# An antibody Fv at the surface of a HicB-like antitoxin

The starting design was an antibody Fv modelled against a bacterial HicB-like antitoxin domain-containing protein, lying across a largely acidic surface of helices, strands and loops.

Target sequence: MAIILKERATALTAIVEPSDGKYVIVCPELDLAAEGDTLEAAFEDLIEMAIDYAEQYMEEYDRFSQSPNRAAHAPFIQAIHAMGSKEHVKTLFT

Starting design: VH: QVQLVQSGAEVKKPGASVKVSCKASGYTFTDHGMHWVRQAPGQGLEWVGWIHPEKDKAFYAQKFRGRVTMTRDTSISTAYMELSRLRSDDTAVYYCARNLRRNPPYFLWLGPWGRGTLVTVSS VL: QAVLTQPPSVSGAPGQRVTISCTGSSSNIGGGQEVHWYQQLPGTAPKLLIYEDDERPSGVPDRFSGSKSGTSASLAITGLQAEDEADYYCQSKKSGSRYVVFGGGTQLTVL

This is the structural model for those sequences.
């Protein structure tokens, strides 16, 4: 008997931390931190960061995916890269 | 060739402000963030903060929050660091250093560096 | 005050091998953060020597090498030369942030 797992959601975390006069949002899976004057601005900054990080990672994918420091990021990077838009990338965060 | 040319030495009294400039050439200024690092006489390197080369976004070391403001003027490829309410222990050489990789700074290593600007704070 | 701990000084004779340690914690090096190294010759600005633990920029001789394990990193210099006399700084990042952290620096003397 075989059970086929067709898909697995790659979920990212956005952790809000209060900061004096600002909102700080951390994504521990990718080791990203963003901030903004509003929660919405901080989250937009995080999303822009994640997309740009994924793009730079993909340019040197073989090196970064084999790096002890960044290998664990690779599945999330691939998911972000595959999404193609901010709105789709936002759906990875829960 | 990437060059970072910093403004000249400054002598200030306690309580004053100083604004150091860093003019960049040899690369697309809006591609790379700028770090500021200081070094007190005979001491080690101390990170002050980072400024995005285009967006209105900066990150400051906690020690300097409330006293430091980093800005840039993309039309002349120049970054600035302003430090207010100066104290004698702010006497240091202040370096600008480009983030090596392009924006944003997820790959946080620095180079090339400016030659530094000596800021002396004394009565 | 430095977040990363380096010995204040090391020394070696010409032709010898020296190592410079850089010890952090679980909130930086031990959290999987990369370590970079800078050389500061007397009276000059720092220069990037090693990045991403063990990579050398173009123009840096292969007698300079870096390594990392656990919460610590090491810079090794083989075939020690008089011009290697300088201050050496390690650098990393605080995990979950964009805060750059430096070691306190190591003065290398060539005897």
């Amino acid at each position: 008997m075989a059970i086929i797992l067709k898909e697995r959601a790659t979920a990212l975390t956005a952790i809000v931390e209060p900061s004096d006069g600002k909102y700080v949002i951390v994504c521990p899976e990718l080791d990203l931190a963003a901030e903004g004057d509003t929660l919405e601005a901080a989250f937009e900054d995080l999303i822009e960061m994640a997309i740009d990080y994924a793009e730079q990672y993909m340019e040197e994918y073989d090196r970064f995916s084999q790096s002890p420091n960044r290998a664990a990021h690779a599945p999330f990077i691939q998911a972000i890269h595959a999404m193609g838009s901010k709105e789709h990338v936002k759906t990875l965060f829960t | 060739q990437v060059q970072l040319v910093q403004s000249g030495a400054e002598v200030k009294k306690p309580g004053a402000s100083v604004k150091v400039s860093c003019k960049a050439s040899g690369y697309t200024f809006t591609d790379h963030g700028m770090h500021w690092v200081r070094q007190a006489p005979g001491q080690g390197l101390e990170w002050v903060g980072w400024i995005h080369p285009e967006k209105d976004k900066a990150f400051y070391a906690q020690k300097f929050r409330g006293r430091v403001t980093m800005t840039r003027d993309t039309s002349i490829s120049t970054a600035y660091m302003e430090l207010s309410r100066l104290r004698s222990d702010d006497t240091a050489v202040y370096y600008c250093a480009r983030n090596l990789r392009r924006n944003p700074p997820y790959f946080l290593w620095l180079g090339p560096w400016g030659r530094g600007t000596l800021v002396t704070v004394s009565s | 005050q430095a977040v990363l701990t380096q010995p204040p000084s090391v020394s070696g004779a010409p032709g010898q091998r020296v190592t410079i340690s850089c010890t952090g914690s679980s909130s930086n090096i031990g959290g999987g953060q990369e370590v970079h190294w800078y050389q500061q010759l007397p009276g000059t600005a720092p220069k990037l020597l090693i990045y991403e633990d063990d990579e050398r920029p173009s123009g840096v001789p292969d007698r300079f090498s870096g390594s990392k394990s656990g919460t610590s990193a090491s810079l090794a210099i083989t075939g020690l030369q008089a011009e290697d006399e300088a201050d050496y700084y390690c650098q990393s990042k605080k995990s979950g942030s964009r805060y750059v952290v430096f070691g306190g620096g190591t003065q290398l003397t060539v005897l």

All structures and outcomes here were computed, not measured, with binding judged from how well each predicted interface scored. H: and L: mark the binder's heavy and light chains, and unprefixed residues belong to the target. Numbering runs sequentially along each chain, without an antibody numbering scheme.

CDR-H3 sat at the centre, with H:Tyr106 against Leu32, Met49, Asp52 and Tyr53, and H:Phe107 against Tyr53, Gln56, Phe64 and Arg70. Around these rings, H:Lys55, H:Lys57, H:Arg101 and H:Arg102 formed salt bridges with Glu48, Asp45, Glu60 and Glu59, respectively. The light chain reached Asp31, Ala33 and the loop bearing Asn69 and Arg70. Each trial edited the template, meaning the best design so far.

## CDR-L3 and the target's strands

Trial 1 combined H:p.Phe59Arg with L:p.Gly96Lys, and predicted binding was weaker. In CDR-H2, the arginine added a salt bridge to the existing contact with Glu35. In CDR-L3, the lysine reached Val26 but lost glycine's backbone hydrogen bond to Asp31, possibly a poor exchange. The starting design remained the template.

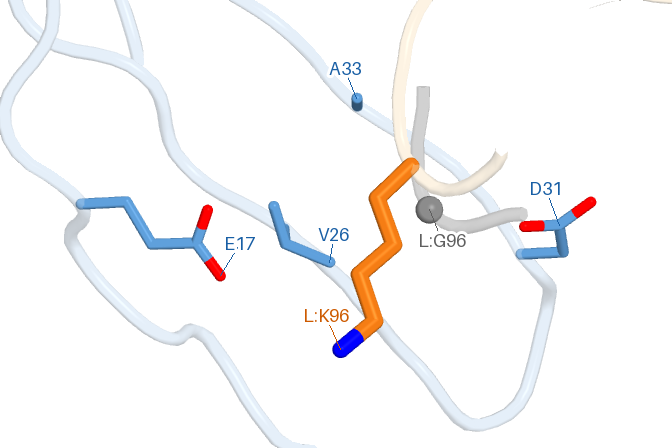
L:p.Gly96Lys is shown with the old side chain in gray, the new in orange, and the target's Glu17, Val26, Asp31 and Ala33 in blue. Throughout, dashed lines are the polar contacts of just the one model drawn; some don't hold up in repeat predictions, and the text doesn't count them.

Trial 2 introduced L:p.Glu55Tyr and L:p.Arg98Leu, leaving predicted affinity about the same. L:Tyr55 in CDR-L2 only grazed Arg63, as the glutamate had. The leucine gave up a salt bridge to Asp45 and a hydrogen bond to the Ala33 backbone, while H:Arg65 gained a bridge to Glu35 that may have compensated. Neither edit was kept.

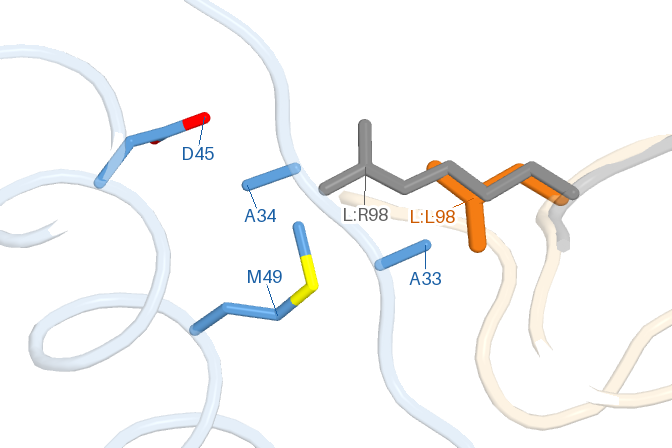
L:p.Arg98Leu is shown with Ala33, Ala34, Asp45 and Met49.

In trial 3, H:p.Pro104Asn with L:p.Gly96Asn was predicted to bind better. Unlike the earlier lysine, L:Asn96 kept the backbone bond to Asp31 while resting against Val26 and Pro28. H:Asn104 lost proline's contacts with Met49 and Asp52, though H:Pro105 now met Met49. The added light-chain contact plausibly helped, but neither edit was tested alone. Both entered the template.

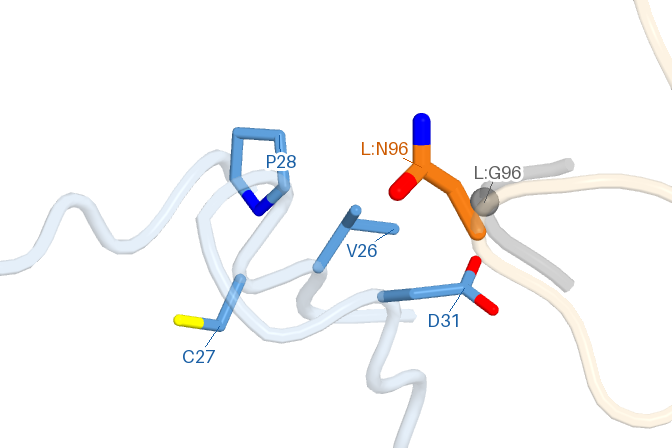
L:p.Gly96Asn is shown with Val26, Cys27, Pro28 and Asp31.

## CDR-H3 and its flanking loops

Trial 4 made H:p.Asn103Phe, H:p.Tyr106Ile, H:p.Phe107Asn and the framework edit L:p.Tyr51Asn. Predicted binding was much weaker. Isoleucine still touched Leu32 and Tyr53 but lacked tyrosine's hydrogen bonds to Asp52 and Gln56. H:Asn107 bonded to Arg70 without covering Tyr53 and Phe64, and H:Phe103 traded a backbone bond to Gln56 for contact with Asp52. Removing the central rings probably cost the most. The template stayed.

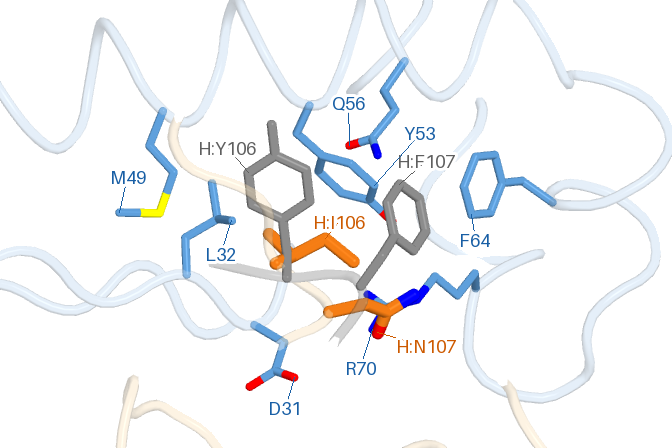
H:p.Tyr106Ile and H:p.Phe107Asn are shown with Leu32, Tyr53, Gln56, Phe64 and Arg70.

Trial 5, H:p.Arg101Glu with H:p.Pro105Leu, came out behind in the prediction and was dropped. Reversing the charge gained a salt bridge with Arg63 but turned the bridge with Glu60 into a likely repulsion between acids. H:Leu105 exchanged proline's Met49 contact for a backbone bond to Gln56, and H:Lys55 lost its bridge to Glu48.

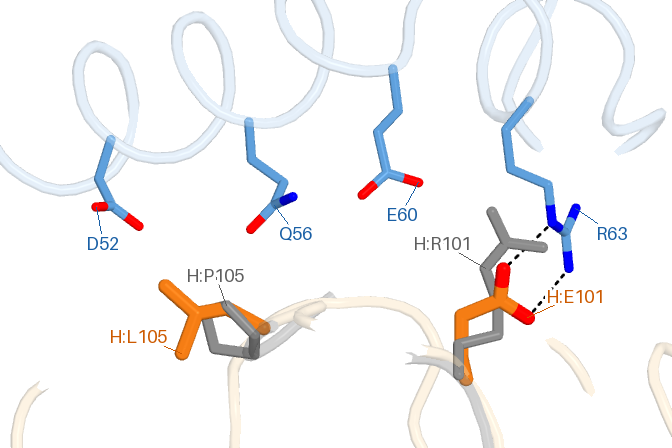
H:p.Arg101Glu and H:p.Pro105Leu are shown with Asp52, Gln56, Glu60 and Arg63, the old binder overlaid on the new pose.

With H:p.Arg102Leu and L:p.Asp53Thr in trial 6, predicted affinity was far lower. Uncharged leucine could not bridge to Glu59 and only brushed Gln56, while threonine lost the hydrogen bond to Asn69. H:Tyr106 also lost its bonds to Asp52 and Gln56, suggesting that the disturbance spread to the centre. Both edits were discarded.

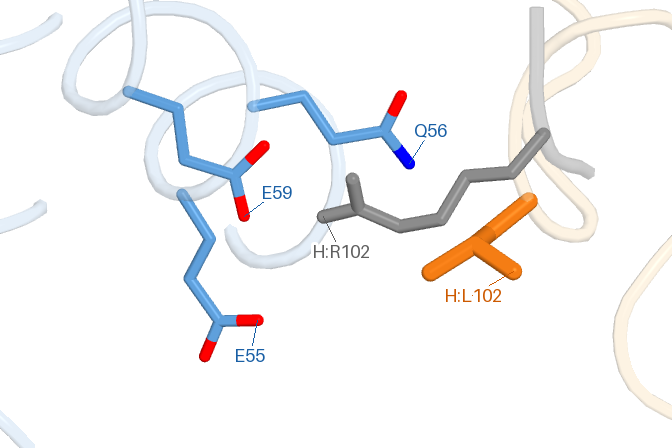
H:p.Arg102Leu is shown with Glu55, Gln56 and Glu59.

Trial 7 paired H:p.Phe59Gln with L:p.Ser97Lys and was predicted to bind much worse. The lysine found a salt bridge to Glu17, but the glutamine kept little of the ring's contact with Glu35. Meanwhile, Glu48 lost its partner H:Lys55 and lay near the acidic H:Glu54, which may have outweighed the new bridge. The template was unchanged.

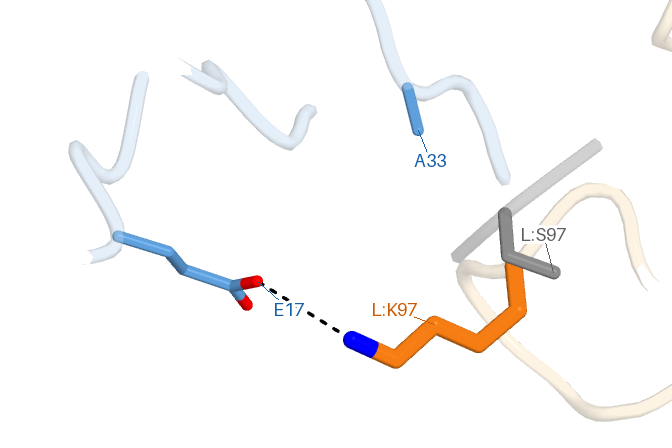
L:p.Ser97Lys is shown with Glu17 and Ala33.

Trial 8 combined H:p.Arg101Gln, H:p.Pro105Ala, H:p.Tyr106Lys and L:p.Ser97Ala, and came out far behind in the prediction. H:Lys106 bridged to Asp31 but abandoned Asp52 and Gln56 and placed a positive charge near Arg70. H:Gln101 lost the Glu60 bridge, and both alanines made only faint contact. Lysine seemed a poor substitute for a ring here, and nothing was kept.

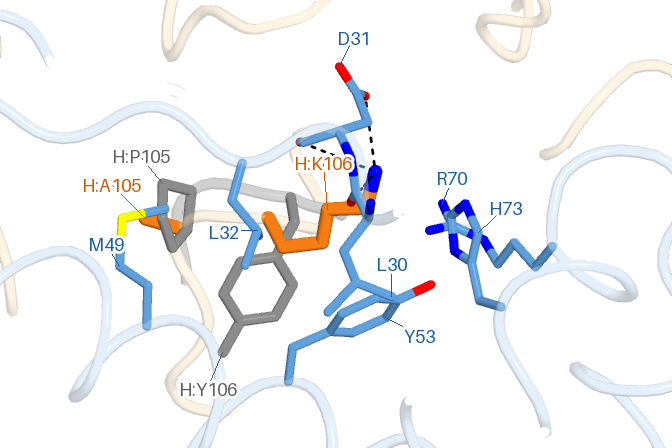
H:p.Tyr106Lys and H:p.Pro105Ala are shown with Asp31, Leu32, Met49, Tyr53 and Arg70.

After H:p.Asn103Arg and H:p.Phe107Leu in trial 9, predicted binding was weaker. The arginine gained salt bridges with Asp52 and Glu55. Leucine, however, held Phe64 without reaching Tyr53 or Arg70, and H:Tyr106 lost its backbone bond to Arg70. Hydrophobicity alone apparently did not replace a broad, flat ring. The template stood.

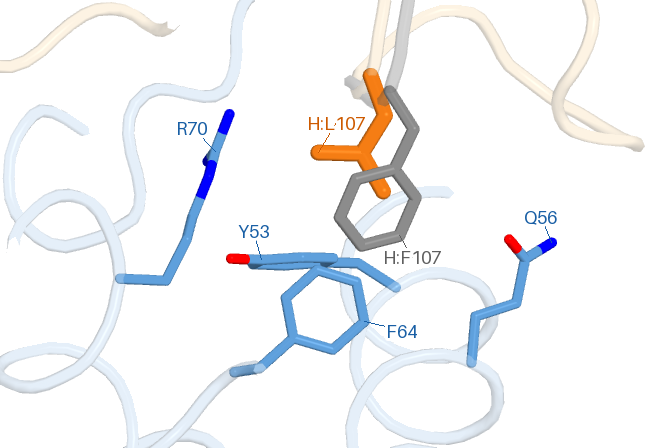
H:p.Phe107Leu is shown with Tyr53, Gln56, Phe64 and Arg70.

## Around Asp45

Trial 10 made H:p.Lys57Asn and L:p.Ser95Asn, and predicted affinity was much lower. Neither asparagine held a stable contact, so the CDR-H2 bridge to Asp45 disappeared, as expected of a shorter, neutral side chain. Hydrogen bonds from H:Tyr106 to Asp52 and Gln56, and from L:Gln33 to Asp31, also went, perhaps deepening the loss. Neither edit was retained.

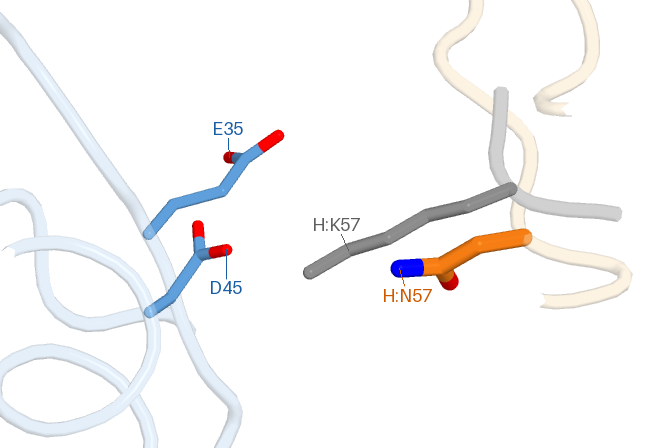
H:p.Lys57Asn is shown with Glu35 and Asp45.

Trial 11 joined H:p.Lys57Asn to H:p.Arg102Tyr, H:p.Asn103Thr and H:p.Phe107His. It was predicted to bind far worse and was set aside. The edited residues lost bridges to Asp45 and Glu59, although H:Tyr102 still lay against Gln56. The smaller, more polar histidine only skimmed Arg70, suggesting that not every aromatic ring fitted beside Tyr53 and Phe64.

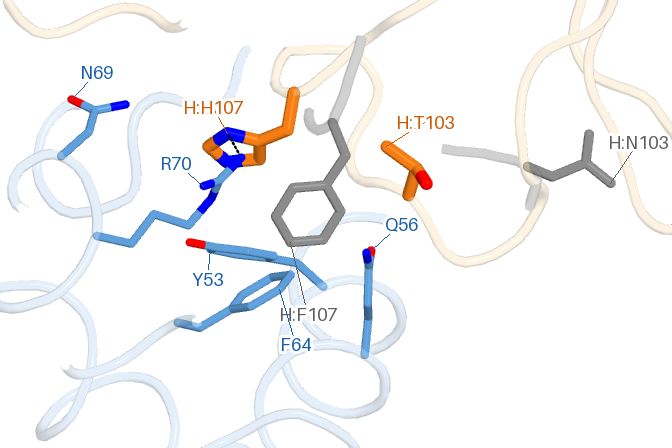
H:p.Phe107His and H:p.Asn103Thr are shown with Tyr53, Gln56, Phe64 and Arg70.

In trial 12, L:p.Asp53Gln and L:p.Arg98Ser gave weaker predicted binding. Glutamine preserved the bond to Asn69, whereas serine lost arginine's links to Asp45 and the Ala33 backbone. Leucine had shed those links in trial 2 without a net penalty, so they did not fully explain this result. H:Tyr106 also lost its bond to Gln56. The template stayed.

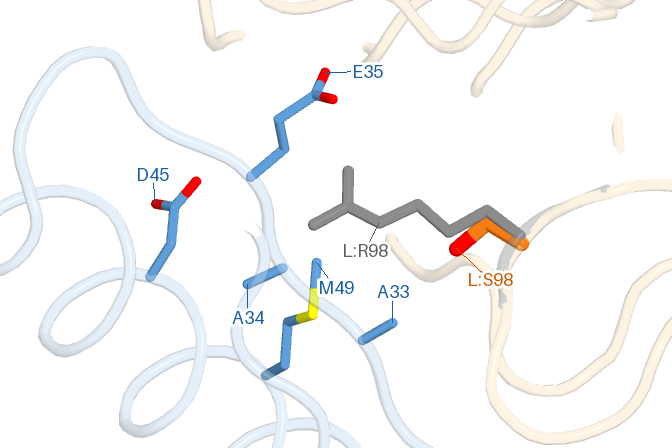
L:p.Arg98Ser is shown with Ala33, Glu35, Asp45 and Met49.

## Along the Asp52–Gln56 helix face

Trial 13, H:p.Arg102Gln with H:p.Phe107Thr, came out far behind in the prediction. Glutamine lost the Glu59 bridge, and the small threonine kept none of the ring's contacts. H:Tyr106 also lost its hold on Met49 and Asp52, suggesting that it relied on its neighbours for positioning. Both edits were dropped.

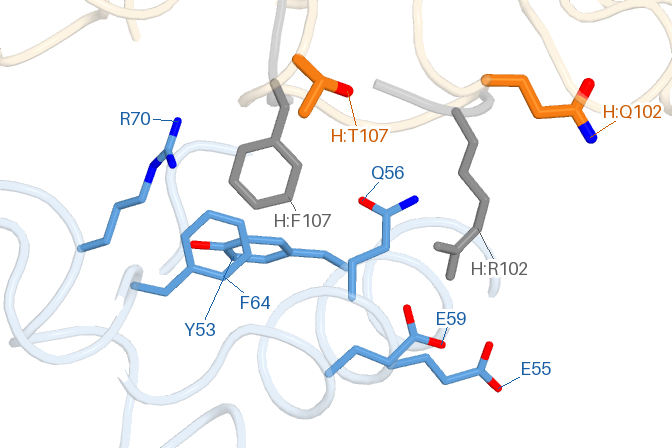
H:p.Phe107Thr and H:p.Arg102Gln are shown with Tyr53, Gln56, Glu59, Phe64 and Arg70.

Trial 14 introduced H:p.Asn103Tyr and L:p.Glu55Tyr, and predicted affinity was lower. L:Tyr55 now leaned on Arg63, but H:Tyr103 lost asparagine's backbone bond to Gln56, and H:Tyr106 lost its own bond there. A side chain can influence a backbone bond by altering loop shape, which may have happened here. Neither edit was kept.

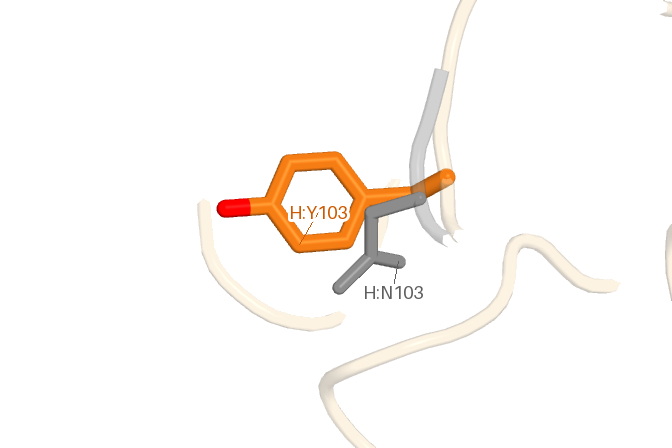
H:p.Asn103Tyr is shown with no target residue near enough to draw.

With H:p.Arg101Ser and H:p.Tyr106Pro, trial 15 was predicted to bind worse. Serine exchanged the Glu60 bridge for a hydrogen bond to Gln56. Proline retained contact with Leu32, Tyr53 and Arg70 but, presumably lacking tyrosine's reach, lost Met49, Asp52 and Gln56. The template was unchanged.

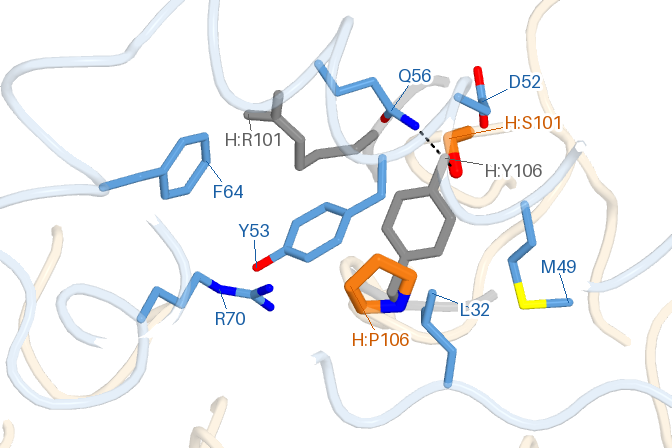
H:p.Tyr106Pro and H:p.Arg101Ser are shown with Leu32, Met49, Asp52, Tyr53, Gln56 and Arg70.

Trial 16 combined H:p.Asn103Gln, H:p.Tyr106Ile, L:p.Gln33His and L:p.Ser97Phe. Predicted binding was much weaker, and none was carried forward. Histidine preserved the bond to Asp31, while L:Phe97 only grazed Val24 and Ala33. The likelier cost lay in CDR-H3, where H:Gln103 lost the backbone bond to Gln56 and isoleucine touched Leu32 and Tyr53 without any of tyrosine's hydrogen bonds.

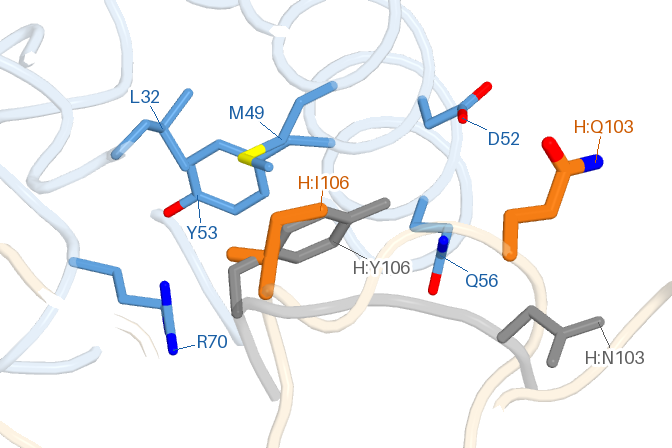
H:p.Tyr106Ile and H:p.Asn103Gln are shown with Leu32, Asp52, Tyr53 and Gln56.

## The light-chain rim

Trial 17 paired L:p.Gly32Asp with L:p.Ser95Lys, and predicted binding was stronger. In CDR-L1, aspartate settled against Asn69, which glycine had hardly reached. L:Lys95 remained at the fringe of Asp31 without a salt bridge. Closer contact or longer-range charge attraction could have helped, but the effects were not separated. Both edits joined the template.

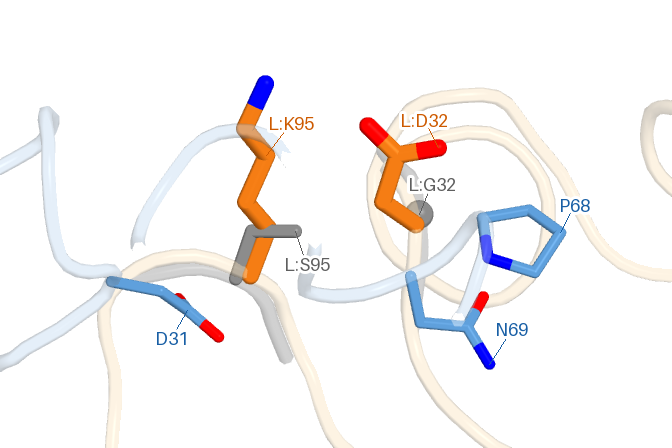
L:p.Gly32Asp and L:p.Ser95Lys are shown with Asp31, Pro68 and Asn69.

Trial 18 made H:p.Asp31Ser, H:p.Leu108Ala, L:p.Arg98Gln and L:p.Tyr99Glu, and came out ahead in the prediction. Glutamine kept the bond to the Ala33 backbone but gave up Ala34 and the Asp45 bridge. The other edited positions had no stable target contact before or after. Elsewhere, H:Lys57 fitted more closely against Asp45 and H:Arg65 bridged to Glu35. The contacts did not reveal which edit helped, and all were kept.

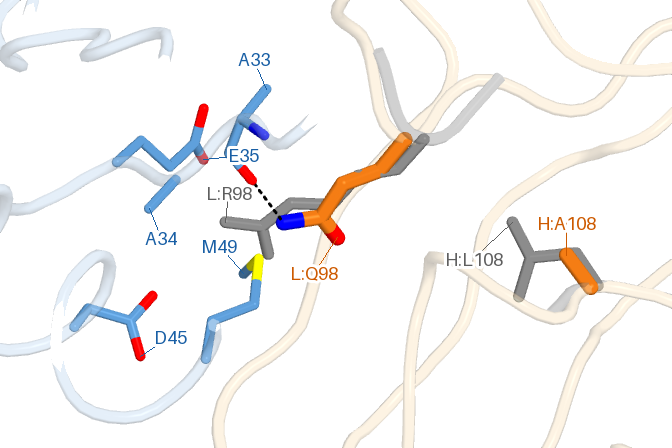
L:p.Arg98Gln and H:p.Leu108Ala are shown with Ala33, Ala34, Glu35, Asp45 and Met49.

## The whole interface

The best design carried the edits of trials 3, 17 and 18. Its predicted affinity was far higher than the starting design's, and its interface was modelled with confidence.

Final design: VH: QVQLVQSGAEVKKPGASVKVSCKASGYTFTSHGMHWVRQAPGQGLEWVGWIHPEKDKAFYAQKFRGRVTMTRDTSISTAYMELSRLRSDDTAVYYCARNLRRNNPYFAWLGPWGRGTLVTVSS VL: QAVLTQPPSVSGAPGQRVTISCTGSSSNIGGDQEVHWYQQLPGTAPKLLIYEDDERPSGVPDRFSGSKSGTSASLAITGLQAEDEADYYCQSKKKNSQEVVFGGGTQLTVL

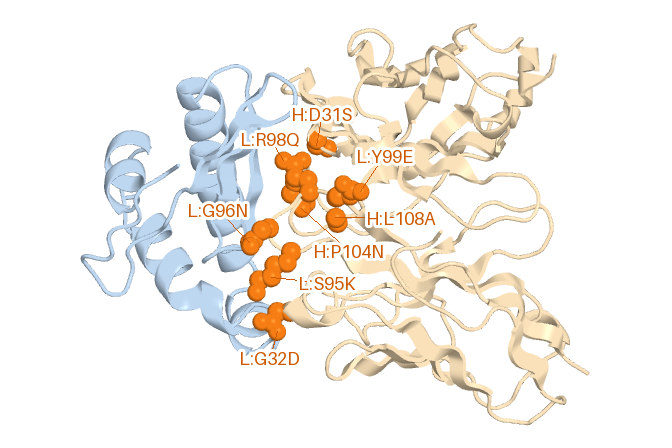
The final complex is shown with the target in pale blue, the binder in pale orange, and side chains that differ from the start as orange spheres.

The predictions favored an aromatic centre: H:Tyr106, with a ring for Leu32, Met49 and Tyr53 and hydrogen bonds for Asp52 and Gln56, and H:Phe107, spanning Tyr53, Phe64 and Arg70. Around it, they favored the long, positive side chains of H:Lys57, H:Arg101 and H:Arg102 facing Asp45, Glu60 and Glu59, along with H:Asn103 beside Gln56 and H:Phe59 against Glu35. Because edits always came in groups, these preferences remained inferences.

The light-chain rim left more room for change. Predicted gains accompanied modest polar side chains: L:Asp32 against Asn69, L:Asn96 against Val26 and Pro28 with its backbone bond to Asp31 intact, and L:Gln98 bonded to Ala33. The predictions argued against replacing the central rings, neutralizing or reversing the heavy chain's surrounding positive charges, and gaining a new salt bridge at the expense of existing packing and hydrogen bonds.